Mutations in a minibinder against a DUF3081 domain-containing protein

The target was a DUF3081 domain-containing protein from Gammaproteobacteria.

Target sequence: MLGVVLGHILILGVGNLEQHIEPKVVMLAAECIRQKGSMEGGKLIYQQISLELSYDGYTIMLSDHKVKLTLFFHNKMKIECAQNRDLESFYEKLKNIARTVF

Starting binder sequence: MRKRRPLRVRVRVTFEGGRIRLAVFVENEKGEVENVHVFLVHPDLSAEVVMSTDEDEARRVAKALEEIVKENYDFLKEKAEKGEILRFSIIID

Folding the sequences together gives this model.
């Protein structure tokens, strides 16, 4: 099943998500954005990635202008994007951010 | 016989929603982050696992952190106001 934009949930196949988008990278990037980001409009922004602060603390919501990624408890992910190449670019930005925590 | 092991951790201490939030980065022998665990400290000073890359490890880490939180609450509150990172080792089962 291909991903759909505009309110549909794109869940990449379990094997693809588990192999290509690591929850560790998402969590590290989010922590780096929390530490280094600038608050703009209720979101933290760092290196072209926005982190929306979850009110309950149980989700991570990261986005750029084309992709929204939500990481839930138990490492389940929801990804909203129109094109796979947008997701690849988004994930490269997350990996770069995750390295700077160290 | 109980299995006990030390973990090297970096802990970023912040506030979220009026509660102390602990982001724990578990490091391997090379200093690379092997696991990430996020906890919220409740008013009774218990540590709830909010997100984790290894839930079994997170539960064991939570038990060790609760002791640290109970004994050092005012210190952690001060660090949370500045979003500081602490480095130490903890012993888990």
């Amino acid at each position: 099943m291909l991903g759909v934009v505009l309110g549909h949930i794109l869940i990449l196949g379990v094997g693809n998500l588990e192999q290509h988008i690591e929850p560790k990278v998402v969590m590290l990037a989010a922590e780096c954005i929390r530490q280094k980001g600038s608050m703009e409009g209720g979101k933290l922004i760092y290196q072209q990635i926005s982190l929306e602060l979850s009110y309950d603390g149980y989700t991570i919501m990261l986005s750029d202008h084309k992709v929204k990624l939500t990481l839930f408890f138990h490492n389940k992910m929801k990804i909203e994007c129109a094109q796979n190449r947008d997701l690849e670019s988004f994930y490269e930005k997350l990996k770069n951010i995750a390295r700077t925590v160290f | 016989m109980r299995k006990r092991r030390p973990l090297r951790v970096r802990v970023r201490v912040t506030f979220e929603g009026g509660r102390i939030r602990l982001a724990v980065f578990v490091e391997n022998e090379k200093g690379e982050v092997e696991n990430v665990h996020v906890f919220l400290v409740h008013p009774d000073l218990s540590a709830e696992v909010v997100m984790s890359t290894d839930e079994d490890e997170a539960r064991r880490v939570a038990k060790a952190l609760e002791e640290i939180v109970k004994e050092n609450y005012d210190f952690l509150k001060e660090k949370a106001e500045k979003g500081e990172i602490l480095r130490f080792s903890i012993i888990i089962d």

All structures and effects on binding described here were computed from models of the complex, and none was measured.

1. R10N/E16Q ranked about level with the starting design, which remained the baseline. The binder's Asn10 rested against target Phe102, as Arg10 had. Replacing Glu16 with neutral glutamine removed a salt bridge to target Arg34 and left only glancing contact with Arg34, Asp56 and Gly57. A new hydrogen bond from binder Arg12 to the backbone of target Glu31 may have offset that loss.

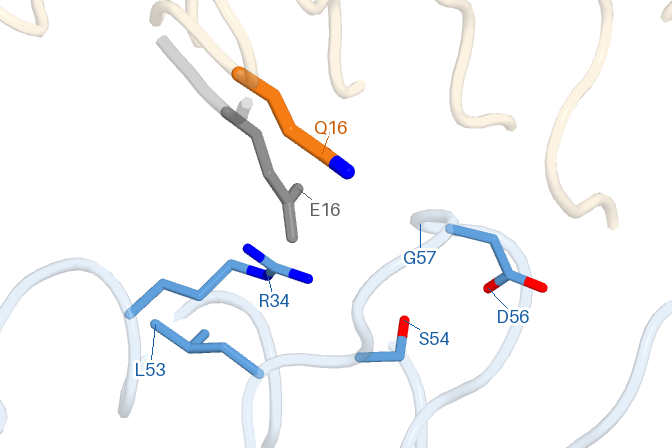
E16Q is shown near target Arg34, Ser54 and Asp56, with the old side chain gray, the new one orange and target residues blue. Each close-up shows one of several predicted models, with close polar atoms joined by dashes; the text counts only contacts that most of the models share.

2. R10I/A23G was predicted to be very harmful. Binder Ile10 kept the contact with target Phe102. On the binder's second strand, Ala23 had sat against target Glu31, whereas Gly23 made no lasting contact, and binder Arg21 no longer lay along target Arg34. Glycine removes a methyl group and tends to loosen a strand, making it the likelier cause, although neither mutation was tested alone.

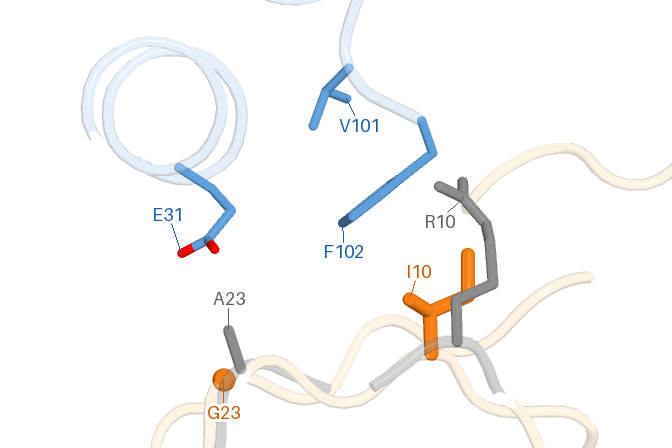
R10I and A23G are shown with target Glu31, Val101 and Phe102.

3. R21H/V50P ranked far worse than the baseline. The mutant could not be placed reliably on the target, so its contacts were unknown. Binder Arg21 had formed a salt bridge with target Glu31, and Val50, on the fourth strand, had touched target Tyr58. Histidine is shorter than arginine and mostly uncharged, while proline lacks the backbone NH used in strand pairing, so either could have disrupted the interface.

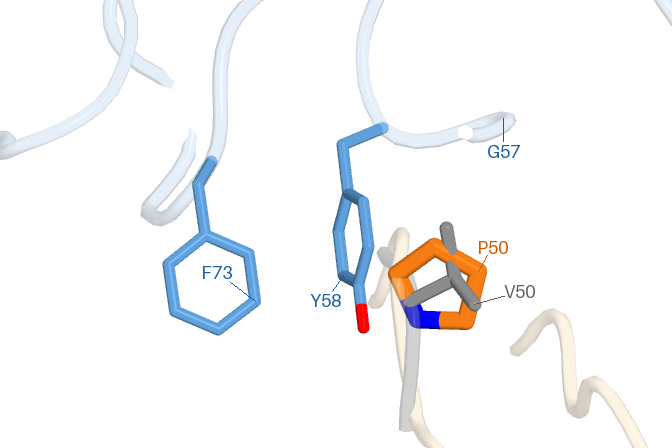
V50P is shown with target Gly57, Tyr58 and Phe73.

4. R12S/T53W also fell far below the baseline. Binder Ser12 hydrogen-bonded to target Gln35, which Arg12 had leaned against. In the loop after the binder's fourth strand, Thr53 had contacted target Lys24, but Trp53 lay against Asn75 instead. Binder Met51 lost target Phe72, and binder Glu55 lost its hydrogen bond to target His74. The bulky indole may have shifted this edge of the interface, and new contacts around target Tyr58 and Phe73 evidently did not compensate.

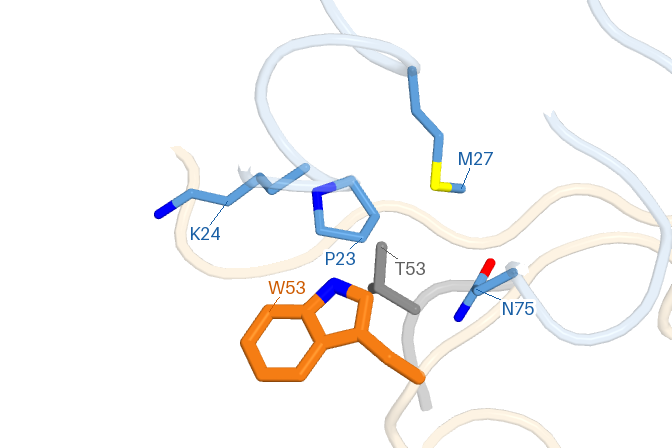
T53W is shown with target Pro23, Lys24, Met27 and Asn75.

5. V36I/V50M ranked better and became the baseline. On the binder's third strand, Ile36 contacted target Met27, where Val36 had touched both Met27 and Leu28. The longer Met50 reached target Gly57 as well as Tyr58. Binder Met51 gained Tyr58 but lost Phe72 on the target, and binder Glu48 no longer lay against the Tyr58 ring. Slightly larger nonpolar side chains may have fitted these surfaces better, but the mixed contact changes did not show which mutation helped.

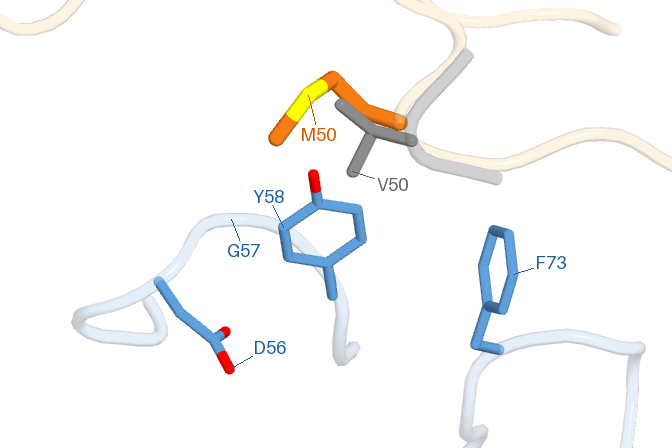
V50M is shown with target Asp56, Gly57, Tyr58 and Phe73.

6. E16Q/M50V was predicted to be harmful, and the baseline kept Glu16 and Met50. Binder Gln16 exchanged the salt bridge with target Arg34 for a hydrogen bond to the backbone of target Ser54. Val50 retained target Tyr58 but gave up Gly57, and binder Met51 lost Tyr58. Either the lost charge or the shorter side chain could have contributed, though E16Q had been tolerated alongside R10N in mutant 1.

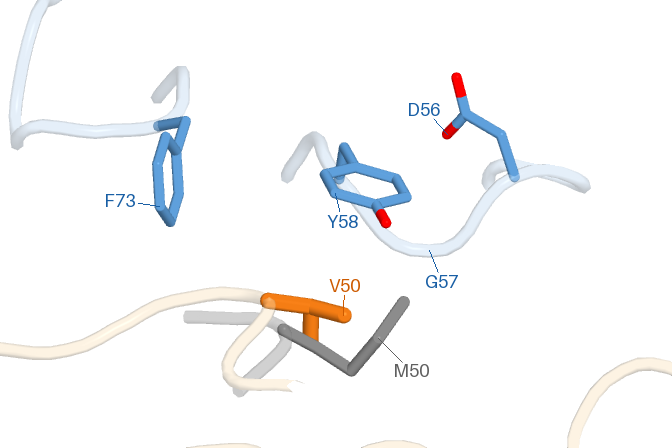
M50V is shown with target Asp56, Gly57, Tyr58 and Phe73.

7. R12H/M50V ranked above the baseline and replaced it. Binder Arg12 had only rested against target Gln35, whereas His12 hydrogen-bonded to it and also contacted target Phe102. Val50 again lost target Gly57, while binder Ile36 extended to target Lys24 and Leu28. Because M50V appeared in both this mutant and mutant 6, methionine was evidently dispensable. The compact histidine ring, able to meet both an amide and an aromatic neighbor, was a plausible source of the gain.

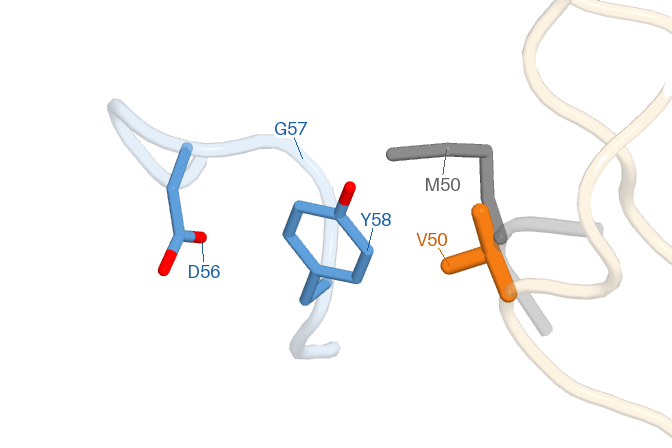
M50V is shown with target Asp56, Gly57 and Tyr58.

8. R21V/E48D ranked far worse, and no dependable arrangement of the complex emerged. In the baseline, binder Arg21 paired with target Glu31 and lay along Arg34 despite their like charges, while binder Glu48 touched and hydrogen-bonded to target Tyr58. Valine cannot form a salt bridge, and aspartate has less reach than glutamate. Both mutants lacking Arg21 had lost a defined position on the target, suggesting that it anchored the binder, although each carried a second mutation.

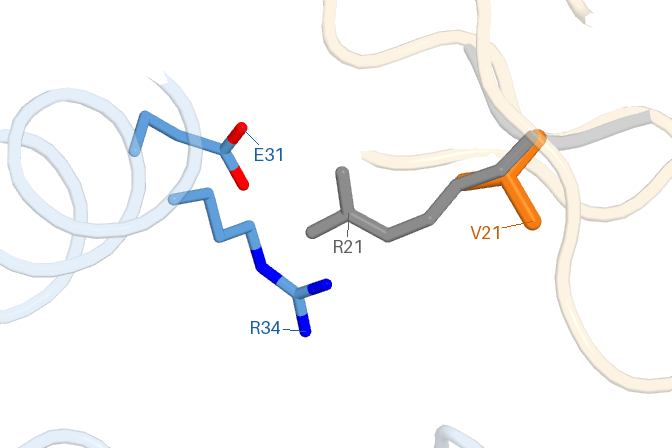
R21V is overlaid on the baseline's pose, with target Glu31 and Arg34.

9. S52Y/I68V was predicted to be helpful, and both mutations were carried forward. Binder Tyr52 preserved the backbone hydrogen bond that Ser52 had made to target Asn75 and added a ring contact with His74. Position 68, in a binder helix, had no persistent target contact with either side chain. Binder Glu16 and Glu34 gained hydrogen bonds involving target Ser54 and Lys24, respectively, while binder His12 and Glu55 lost theirs to Gln35 and His74. The new aromatic contact offered the most direct explanation, but an indirect effect of Val68 remained possible.

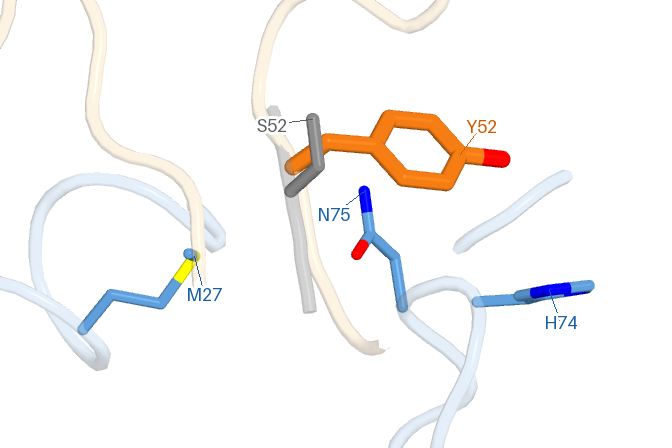
S52Y is shown with target Met27, His74 and Asn75.

10. E34A/Y52Q ranked below the new baseline. Binder Ala34 only grazed target Lys24, losing the backbone hydrogen bond made by Glu34. Binder Gln52 brushed target Met27 and Asn75, retaining neither the His74 contact nor the backbone bond to Asn75. Alanine and glutamine can both form backbone bonds, so these losses suggested a small shift in how the binder sat.

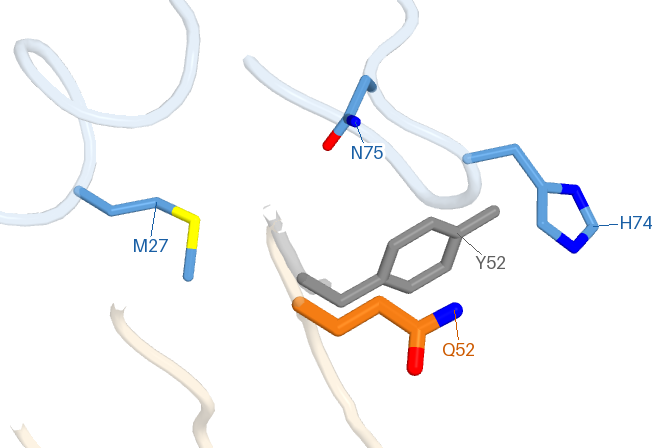
Y52Q is shown with target Met27, His74 and Asn75.

11. H12S/Y52S was predicted to be harmful. Binder Ser12 hydrogen-bonded to target Gln35 but lacked the Phe102 contact of His12. Ser52 kept the backbone bond to target Asn75 and lost His74. Nearby, binder Val50 lost its contact with target Phe73 and its backbone pairing with His74. Removing both rings probably cost more in surface contact than the serine hydrogen bond returned.

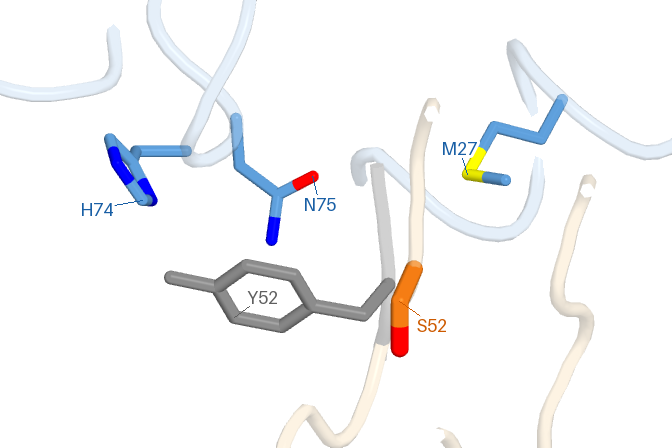
Y52S is shown with target Met27, His74 and Asn75.

12. F25L/E48D ranked worse. On the binder's second strand, Phe25 had spanned target Leu28, Glu31 and Phe102, whereas the smaller Leu25 reached only Leu28. Binder Asp48 kept both the hydrogen bond and the close contact with target Tyr58. The missing phenyl ring was therefore the more likely cause. The retained contacts of Asp48 also pointed toward R21V as the main problem in mutant 8.

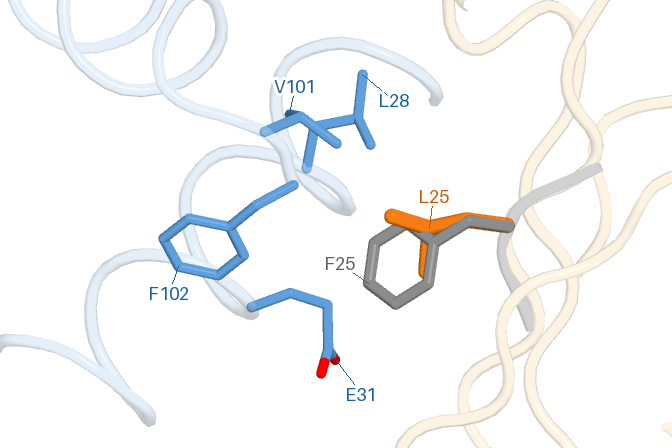
F25L is shown with target Leu28, Glu31, Val101 and Phe102.

13. With L40R/E48K, the ranking again dropped. Binder Leu40, on the third strand, had covered target Gly57 and Tyr58, but Arg40 instead hydrogen-bonded to the backbone of Asp56. Binder Lys48 made no stable contact, losing both interactions of Glu48 with target Tyr58. Two long, positive side chains apparently suited this tyrosine less well than a nonpolar neighbor and a hydrogen-bond acceptor.

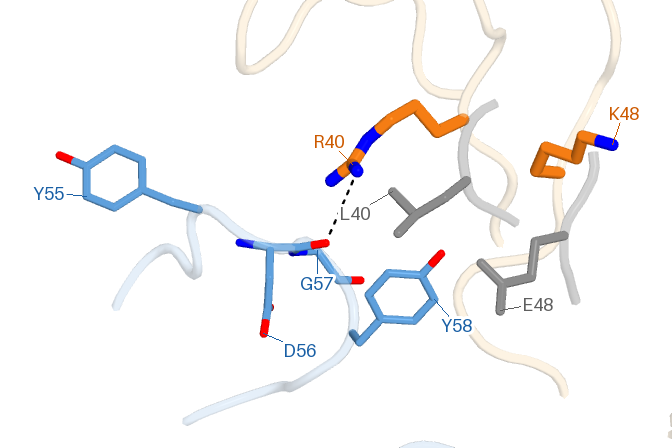
L40R and E48K are shown with target Tyr55, Asp56, Gly57 and Tyr58.

14. L40V/Y52Q was also predicted to be harmful. Binder Val40, one carbon smaller than leucine, no longer reached target Gly57 or Tyr58. Gln52 kept the backbone bond to target Asn75 but lacked the His74 contact. Binder His12 regained its hydrogen bond to target Gln35, as in mutants 10, 12 and 13. All four ranked worse, so that bond did not appear to make up for contacts lost elsewhere.

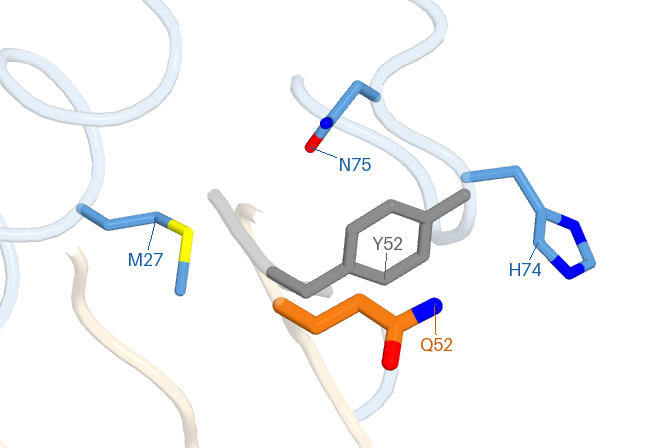
Y52Q is shown with target Met27, His74 and Asn75.

15. H12R/I36V, which restored two starting residues, ranked far worse. Binder Arg12 lay against target Arg34 and Gln35 instead of Phe102, bringing two positive charges together. Val36 touched the same target residues as Ile36, namely Lys24, Met27 and Leu28. Binder Leu40 and Val50 lost target Gly57 and Phe73, respectively. The result supported keeping His12 and Ile36 as a pair, with the clearer contact change at position 12.

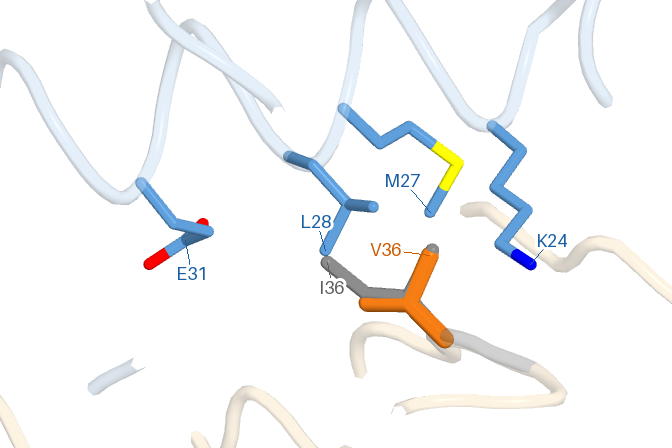
I36V is shown with target Lys24, Met27, Leu28 and Glu31.

16. A23N/H37M was predicted to be very harmful, and the mutant's position on the target was too uncertain to assign contacts. Binder Ala23 had fitted against target Glu31, while His37 had only skimmed target Met27. Asparagine may have crowded a site suited to a methyl group. Together with A23G, this suggested a narrow size preference at position 23, although H37M could also have contributed.

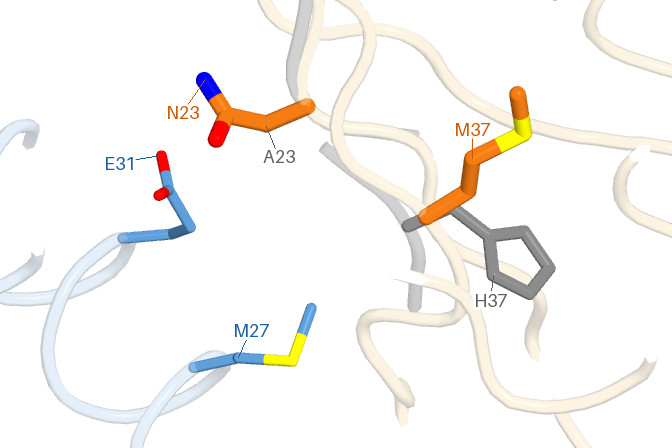
A23N and H37M are overlaid on the baseline's pose, with target Met27 and Glu31.

The best design overall was mutant 9, which differed from the start by R12H/V36I/S52Y/I68V. It ranked far better than the starting design, and its interface was predicted with confidence.

Final binder sequence: MRKRRPLRVRVHVTFEGGRIRLAVFVENEKGEVENIHVFLVHPDLSAEVVMYTDEDEARRVAKALEEVVKENYDFLKEKAEKGEILRFSIIID

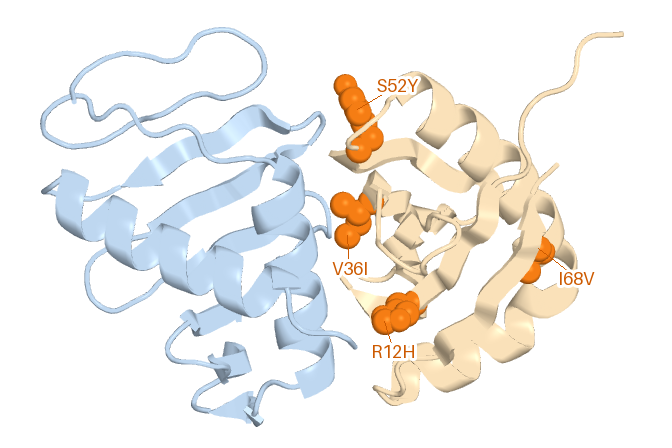
The final complex is shown with the target pale blue, the binder pale orange and side chains that differ from the start as orange spheres.

Since the mutations came in pairs, preferences at single positions remained inferences. Along the target helix, the predictions favored a long, positive binder Arg21 and a small Ala23 against target Glu31, with nonpolar Ile36 over target Lys24, Met27 and Leu28. Rings were favored at binder His12 and Phe25, both of which met target Phe102. Binder Glu16 paired with target Arg34, though the evidence for needing its charge was mixed.

Around target Tyr58, the predictions favored binder Leu40, an acidic residue at position 48, and valine or methionine at 50. Binder Met51, never mutated, lay against target Met27, Thr59, Ile60, Leu71 and Phe72. Beside it, backbone hydrogen bonds to target His74 and Asn75 held the binder's fourth strand, and aromatic Tyr52 covered His74.

In the binder, the predictions argued against replacing Arg21, changing the size of Ala23, shortening Leu40, or giving up the rings at 12, 25 and 52. They also disfavored positive charges near target Tyr58, proline at binder position 50 and a bulky tryptophan at 53.